Tuning an antibody Fv against a MarR-type helix-turn-helix protein

The target is an HTH marR-type domain-containing protein from Alphaproteobacteria, possibly a single domain of it.

Target sequence: MSTYPDAPGHRNVETSIAAANDIAPKLGRLQRMAEGAIRDAGAHGLTADELAARLDMDRWSIQPRTSELRRKGLIRDSGQRRPNSTGKLAIVWIAA

Starting Fv: VH: QVQLVQSGAEVKKPGASVKVSCKASGYTFTSSRMNWMRQAPGQGLEWMGWINLVLETTTYADKFQGRVTFTLDTSISTAYMELSRLRSDDTAVYYCARKVWKGVRILEFKWGQGTLVTVSS VL: DVVMTQSPLSLPVTLGQPASISCRSSQSLLDSNGNNYLHWYLQKPGQSPQLLIYLASNRAWGVPDRFSGSGSGTDFTLKISRVEAEDVGVYYCMQDLQGPWTFGQGTKLEIK

In silico complex, binder last:
Amino acid sequence: MSTYPDAPGHRNVETSIAAANDIAPKLGRLQRMAEGAIRDAGAHGLTADELAARLDMDRWSIQPRTSELRRKGLIRDSGQRRPNSTGKLAIVWIAA
Amino acid sequence: QVQLVQSGAEVKKPGASVKVSCKASGYTFTSSRMNWMRQAPGQGLEWMGWINLVLETTTYADKFQGRVTFTLDTSISTAYMELSRLRSDDTAVYYCARKVWKGVRILEFKWGQGTLVTVSS
Amino acid sequence: DVVMTQSPLSLPVTLGQPASISCRSSQSLLDSNGNNYLHWYLQKPGQSPQLLIYLASNRAWGVPDRFSGSGSGTDFTLKISRVEAEDVGVYYCMQDLQGPWTFGQGTKLEIK
């Protein structure tokens, strides 16, 4: 989720991350939060969009975490699909 | 259970700054954003902005851009809101708040108890 | 930003009578999963806002069943079937589908 800058009375601006060296520990924490949220969702599972909404994060910050967690064997494809925000069917992730 | 405990009331003169703390305790998941709101006496709630507790990125409402700063000390699970160049119309109760999901379908919002900041000459 | 408009802004009610509060948003609050990200709060005098209804129609834990929420998209209603003295305060609708969180102006409920 994001807002457009420069609109009067409702602009929102997120400060960019200052240096690449500062991002790695934060991504590790985000990955653990994503795993926790998926595990907490149980058999119902979460799509990437649902996970992003649950964590109050932009989809783009979250999507790489699902790939990383899948590679680590910590989450798996449930075989279920649900529509994402564009209407396309997305993988429903569950804990492995 | 998530609890948000804010620092105590403050009295300030115009031109000064105030820094309000919001300490989180209990269950530490789920959302990544800490929201800040204020409420002037007899008025409605006004959103000031949020800080992402993971990325530490900030978003400020236009009205406060340039006067407000949100910071975070993860070692003590505490978020801070600092408002500078105070004026009398900044007198308000300031709140921190977080969205909390329980399981799949239960949504809660946790609010701090509020911090009264009084700005008077 | 999503603008939230409440009516009425002042609501004097006789004890035991029903009350109804309307909230309209400038944009749909319905997400792709069928949830309406519209919530109702009560702020009792001297207290922080307390959640009454989440996702348009779900009562928060401990909220009496005389409170109900309805509506979808842009139009929402909070109803109290029989007003009690403890219901006095200011009611706010709030949306969090899109950041920032935005609130209605508030409806002050009073016993007349």

The site spans helices and an adjoining loop, where the target's nonpolar L30, M33, L55 and M57 lie among the charged K26, R29, R54 and D56. Binder residues carry the label VH or VL, and numbering runs sequentially along each chain. All structures and binding effects described here are computed predictions, not laboratory measurements. Each variant is made from, and compared with, the best design so far, called the incumbent.

Problem: What does VH F29M do in CDR-H1?

Solution: It is expected to make little difference, so the incumbent stays. Phenylalanine rests against target M33, whereas methionine finds no steady partner and the pose shifts. That ring contact appears dispensable in this setting.

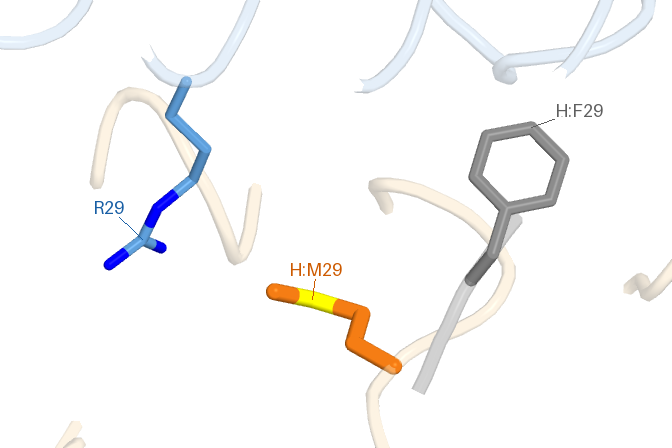
VH F29M is shown near target R29, with the old binder laid onto the new pose, the old side chain gray, the new one orange and target residues blue. Dashes in these pictures mark polar contacts in a single prediction; the text follows the consensus of the predictions, so the two can differ.

Problem: How does VH S31A/L53R/E56L fare, across CDR-H1 and CDR-H2?

Solution: It is expected to hurt. In the incumbent, VH S31 grazes the site, the VH L53 backbone hydrogen-bonds to target R29, and VH E56 lies against target K26. The variant has no reliable pose. Adding a positive charge and removing a negative one beside two basic residues may be unfavorable.

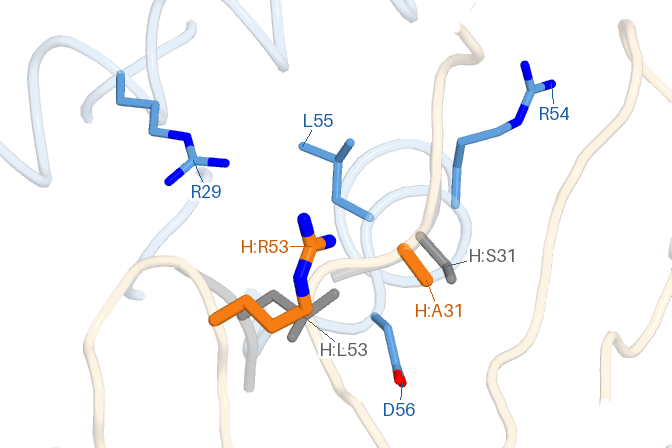
VH S31A/L53R appears with target R29, R54, L55 and D56.

Problem: What if CDR-H2 takes VH N52Y/L55E/T58H?

Solution: This is expected to hurt badly. Beforehand, VH L55 leans on target M57, VH N52 brushes target D56 and M57, and VH T58 has no steady contact. The variant cannot be placed confidently. Glutamate plausibly spoils a nonpolar contact, though its effect is not isolated.

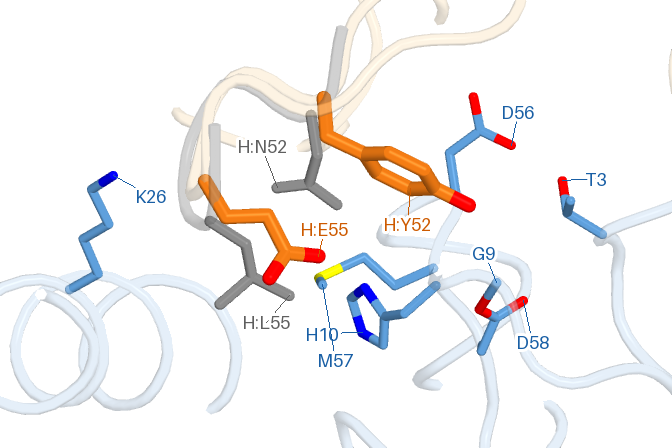
VH N52Y/L55E is drawn with target residues including K26, D56, M57 and D58.

Problem: What comes of VH V54S/T57P in CDR-H2 with VL G99R in CDR-L3?

Solution: The combination is expected to hurt. VH V54 sits against target L30 and M33, while VH T57 and VL G99 only skim target E14 and N12, respectively. No dependable pose emerges afterward. Serine may be too small and polar for that patch, and proline may constrain the loop.

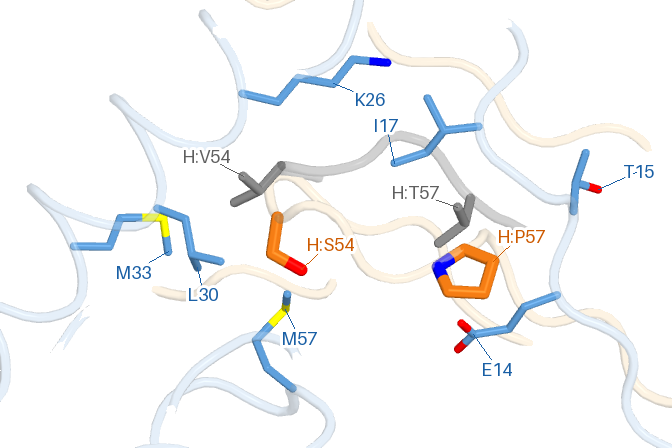
VH V54S/T57P is laid onto the incumbent's pose near target E14, L30, M33 and M57.

Problem: How about VH T30G/N52L/K102E, one replacement in each heavy-chain CDR?

Solution: Expect it to hurt a great deal. All three original residues touch only lightly: VH T30 near target M33, R54 and L55, VH N52 near target D56 and M57, and VH K102 near target D40. The variant lacks a trustworthy pose, and these faint contacts do not explain so large a loss.

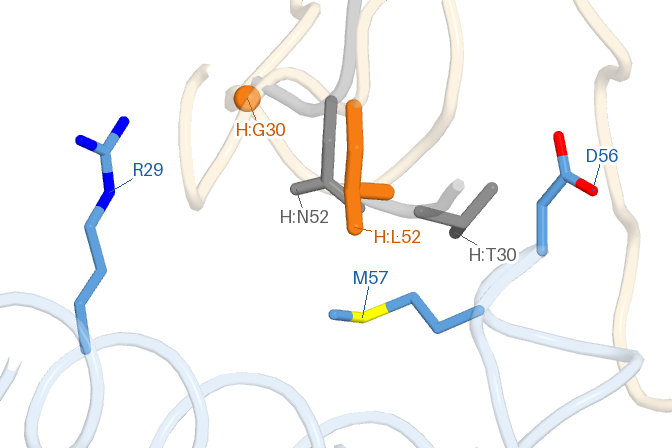
VH T30G/N52L appears with target R29, D56 and M57.

Problem: What happens with VH W101M/V104Y in CDR-H3?

Solution: The pair is expected to hurt. VH W101 lies against target R54, and VH V104 touches target A41 and H44 while its backbone hydrogen-bonds to R54. The new arrangement is uncertain. Methionine gives up a flat face suited to arginine, and tyrosine may crowd valine's space.

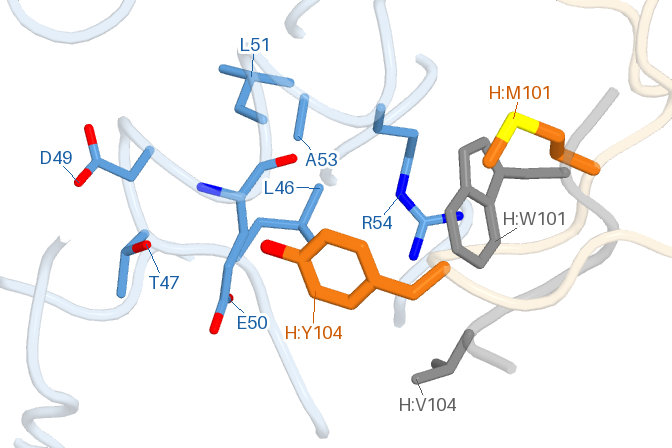
VH W101M/V104Y is laid onto the incumbent's pose near target E50, A53 and R54.

Problem: What does VH S32Y do alone in CDR-H1?

Solution: It is expected to hurt, leaving the starting design as incumbent. Serine hydrogen-bonds to the backbone of target L55 and D56 and touches M57, while tyrosine yields no convincing pose. Its hydroxyl sits much farther out, so it probably cannot reproduce those bonds, and it may fit poorly in this version of the loop.

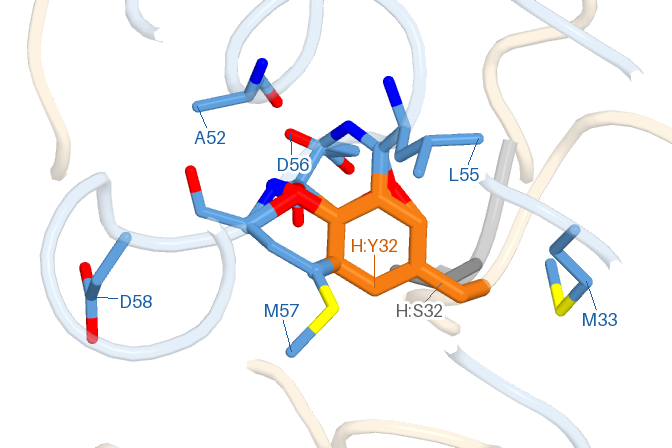
VH S32Y is shown among target M33, L55, D56 and M57.

Problem: Where does VL S32N/N36S in CDR-L1 lead?

Solution: It is expected to help and becomes the incumbent. VL S32 skims target P83, N84 and S85, the new asparagine skims only S85, and VL position 36 has no steady contact either way. The pose shifts, but the contacts at these two positions do not explain the gain.

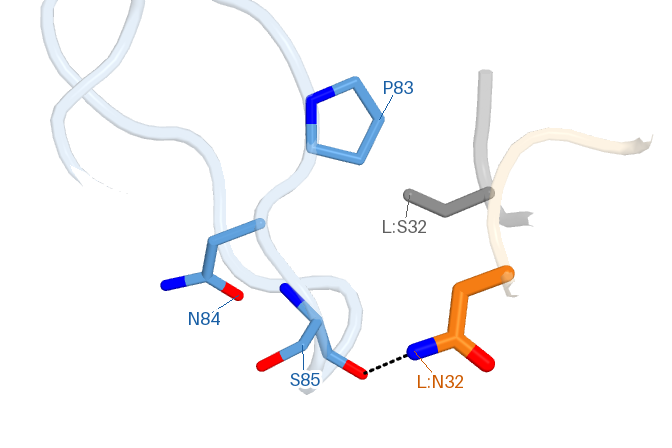
VL S32N appears beside target P83, N84 and S85.

Problem: What follows from VH S31L/T59N, in CDR-H1 and CDR-H2?

Solution: These replacements are expected to hurt. In the new incumbent, VH S31 makes a backbone-to-backbone hydrogen bond with target R54 and also bonds to target D56. Leucine merely grazes target M33, and VH position 59 stays unengaged. As the pose moves, VH F29 loses target M33 and G36, and VH L53 loses its bond to target R29. New contacts from VH R33, V54 and V104 apparently fail to compensate.

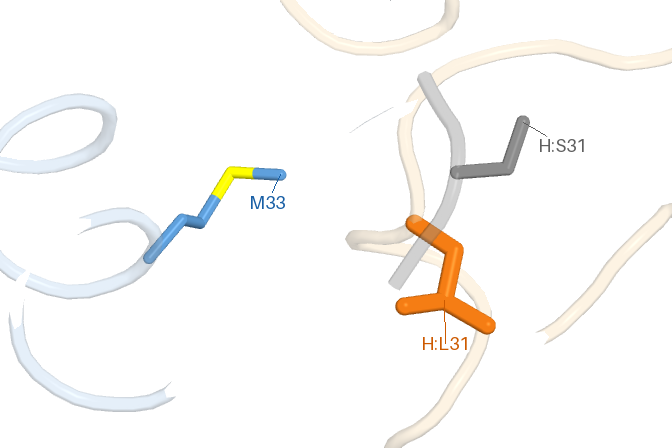
VH S31L is drawn near target M33, with the old binder laid onto the new pose.

Problem: How does VH S32M/L53Q/E56W fare in the same two loops?

Solution: It is expected to hurt severely. VH S32 bonds to the backbone of target L55 and D56, the VH L53 backbone bonds to target R29, and VH E56 meets target K26. The variant has no credible placement. Losing serine's hydroxyl or the acid near lysine could each contribute.

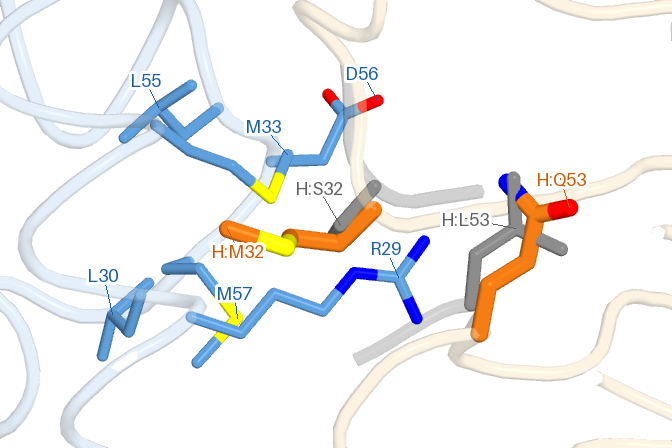
VH S32M/L53Q appears with target R29, M33, L55, D56 and M57.

Problem: What about VH S31K/T59L?

Solution: This pair is expected to hurt greatly. VH S31 bonds to target R54 and D56, VH T59 has no steady partner, and the variant gives no reliable pose. Lysine might seem a match for the aspartate, but together with the leucine result, this suggests that long side chains obstruct the close backbone approach.

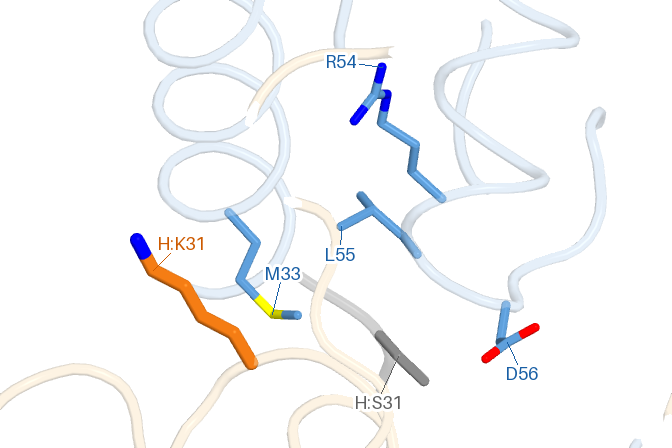
VH S31K is laid onto the incumbent's pose beside target M33, R54, L55 and D56.

Problem: What do two glutamines, VH E56Q/W101Q, do in CDR-H2 and CDR-H3?

Solution: They are expected to hurt badly. VH E56 and W101 rest against target K26 and R54, respectively, and the variant's pose is unresolved. Glutamine offers neither a negative charge nor an aromatic face, so both basic residues may lose a suitable partner.

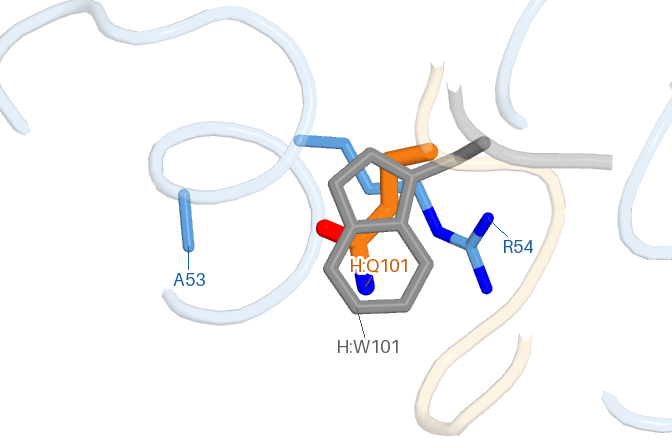
VH W101Q is laid onto the incumbent's pose beside target A53 and R54.

Problem: What is the effect of VH T30S in CDR-H1?

Solution: Removing this methyl group is expected to help, and the variant becomes the incumbent. Both residues only brush target M33, R54 and L55. However, the pose shifts and VH E56 gains a salt bridge to target R29, so the benefit may be indirect.

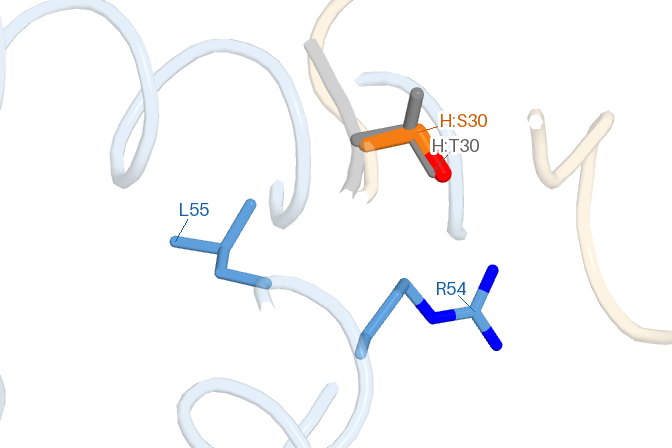
VH T30S appears with target R54 and L55.

Problem: What comes of VH S31G/S32F in CDR-H1 with VL P100R in CDR-L3?

Solution: The set is expected to help, and all three carry forward. VH G31 gives up the bond to target D56 but keeps the backbone bond to R54. VH F32 loses serine's side-chain bonds, keeps its backbone bond to target L55, and nestles against M33, L55 and M57. VL position 100 remains without a steady contact.

In the shifted pose, VH S30 gains contact with target R54, and VH R33 with target D56 and M57. Meanwhile VH F29 loses target R32, and VH V54 loses target M33 and a bond to R29. Phenylalanine may succeed where tyrosine does not because it has no hydroxyl to bury, or because the neighboring glycine accommodates it. No variant separates these possibilities.

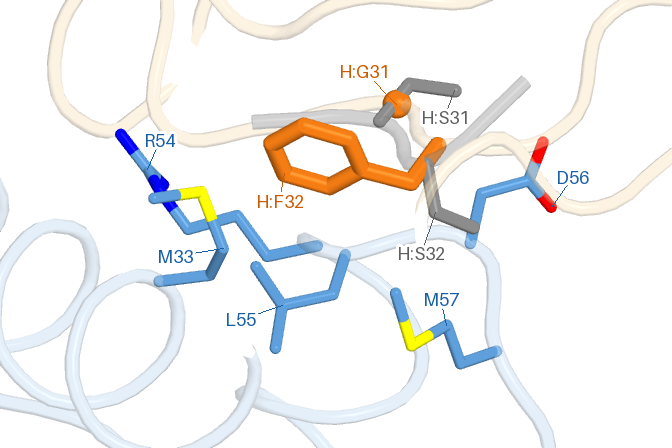
VH S31G/S32F is shown with target M33, R54, L55, D56 and M57.

Problem: How does VH V54I in CDR-H2 fare with VL Q98F in CDR-L3?

Solution: Expect it to help, so both replacements join the incumbent. Isoleucine keeps valine's contacts with target R29, L30 and M57 and also reaches M33. Neither residue at VL position 98 engages the target steadily. Fuller nonpolar packing is a plausible cause, although the two replacements are only tested together.

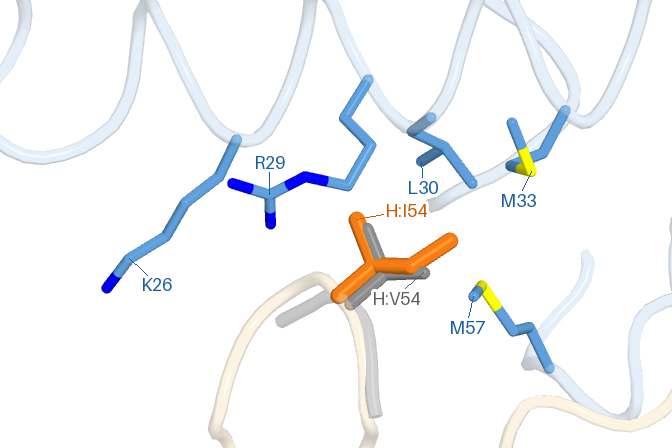
VH V54I appears among target K26, R29, L30, M33 and M57.

Problem: What happens with VH S30Y/I54W, in CDR-H1 and CDR-H2?

Solution: It is expected to hurt severely, and the incumbent stays. VH S30 lies against target R54, and VH I54 fits among target R29, L30, M33 and M57. The variant cannot be positioned with confidence. One or both rings may exceed the available space.

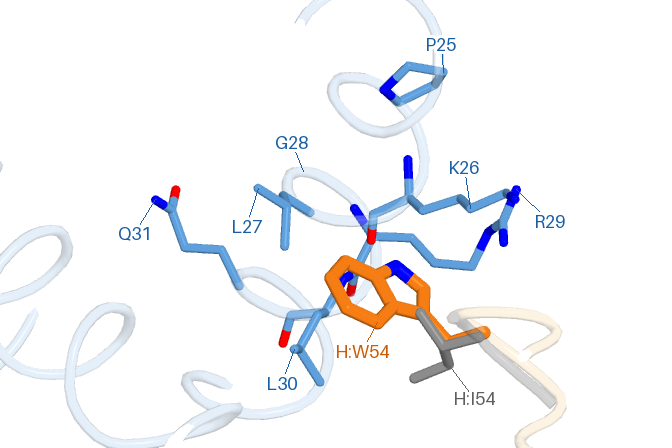
VH I54W is laid onto the incumbent's pose near target K26, L27, R29 and L30.

The best design overall carries VH T30S/S31G/S32F/V54I and VL S32N/N36S/Q98F/P100R. It is predicted to bind far better than the start, with a confidently modelled interface.

Final Fv: VH: QVQLVQSGAEVKKPGASVKVSCKASGYTFSGFRMNWMRQAPGQGLEWMGWINLILETTTYADKFQGRVTFTLDTSISTAYMELSRLRSDDTAVYYCARKVWKGVRILEFKWGQGTLVTVSS VL: DVVMTQSPLSLPVTLGQPASISCRSSQSLLDNNGNSYLHWYLQKPGQSPQLLIYLASNRAWGVPDRFSGSGSGTDFTLKISRVEAEDVGVYYCMQDLFGRWTFGQGTKLEIK

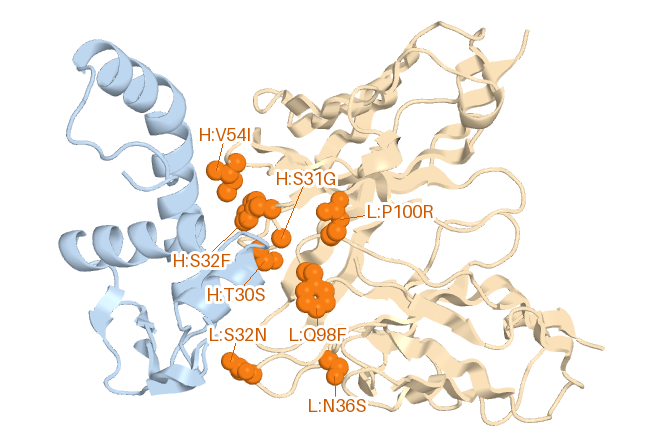
The whole final complex shows the target in pale blue, the binder in pale orange, and side chains that differ from the start as orange spheres.

What does this target want from a binder? The predictions favor fitted nonpolar side chains around target M33. Phenylalanine at VH 32 covers it along with target L55 and M57, and isoleucine at VH 54 extends the packing to target R29 and L30. VH F29 adds contact with target M33, G36 and A37, though methionine is tolerated there in the starting design. Small residues are favored at VH 30 and 31, where serine and glycine seem to let CDR-H1 pair with the backbone of target R54 and L55.

Around that core, the predictions favor retaining partners for the target's charges. VH R33 forms salt bridges with target D56 and D58, VH K99 forms one with D56, and VH E56 lies against target K26. The ring of VH W101 and the backbones of VH G103 and V104 hold target R54. At the edge, the polar VL N32 hydrogen-bonds to the backbone of target N84 and S85.

The predictions disfavor variants with long side chains at VH 31, tyrosine or methionine at VH 32, serine or tryptophan at VH 54, an acid at VH 55, or replacements of VH N52, L53, E56 or W101. Of these, only VH S32Y is tested alone, so the other cautions rest on combinations.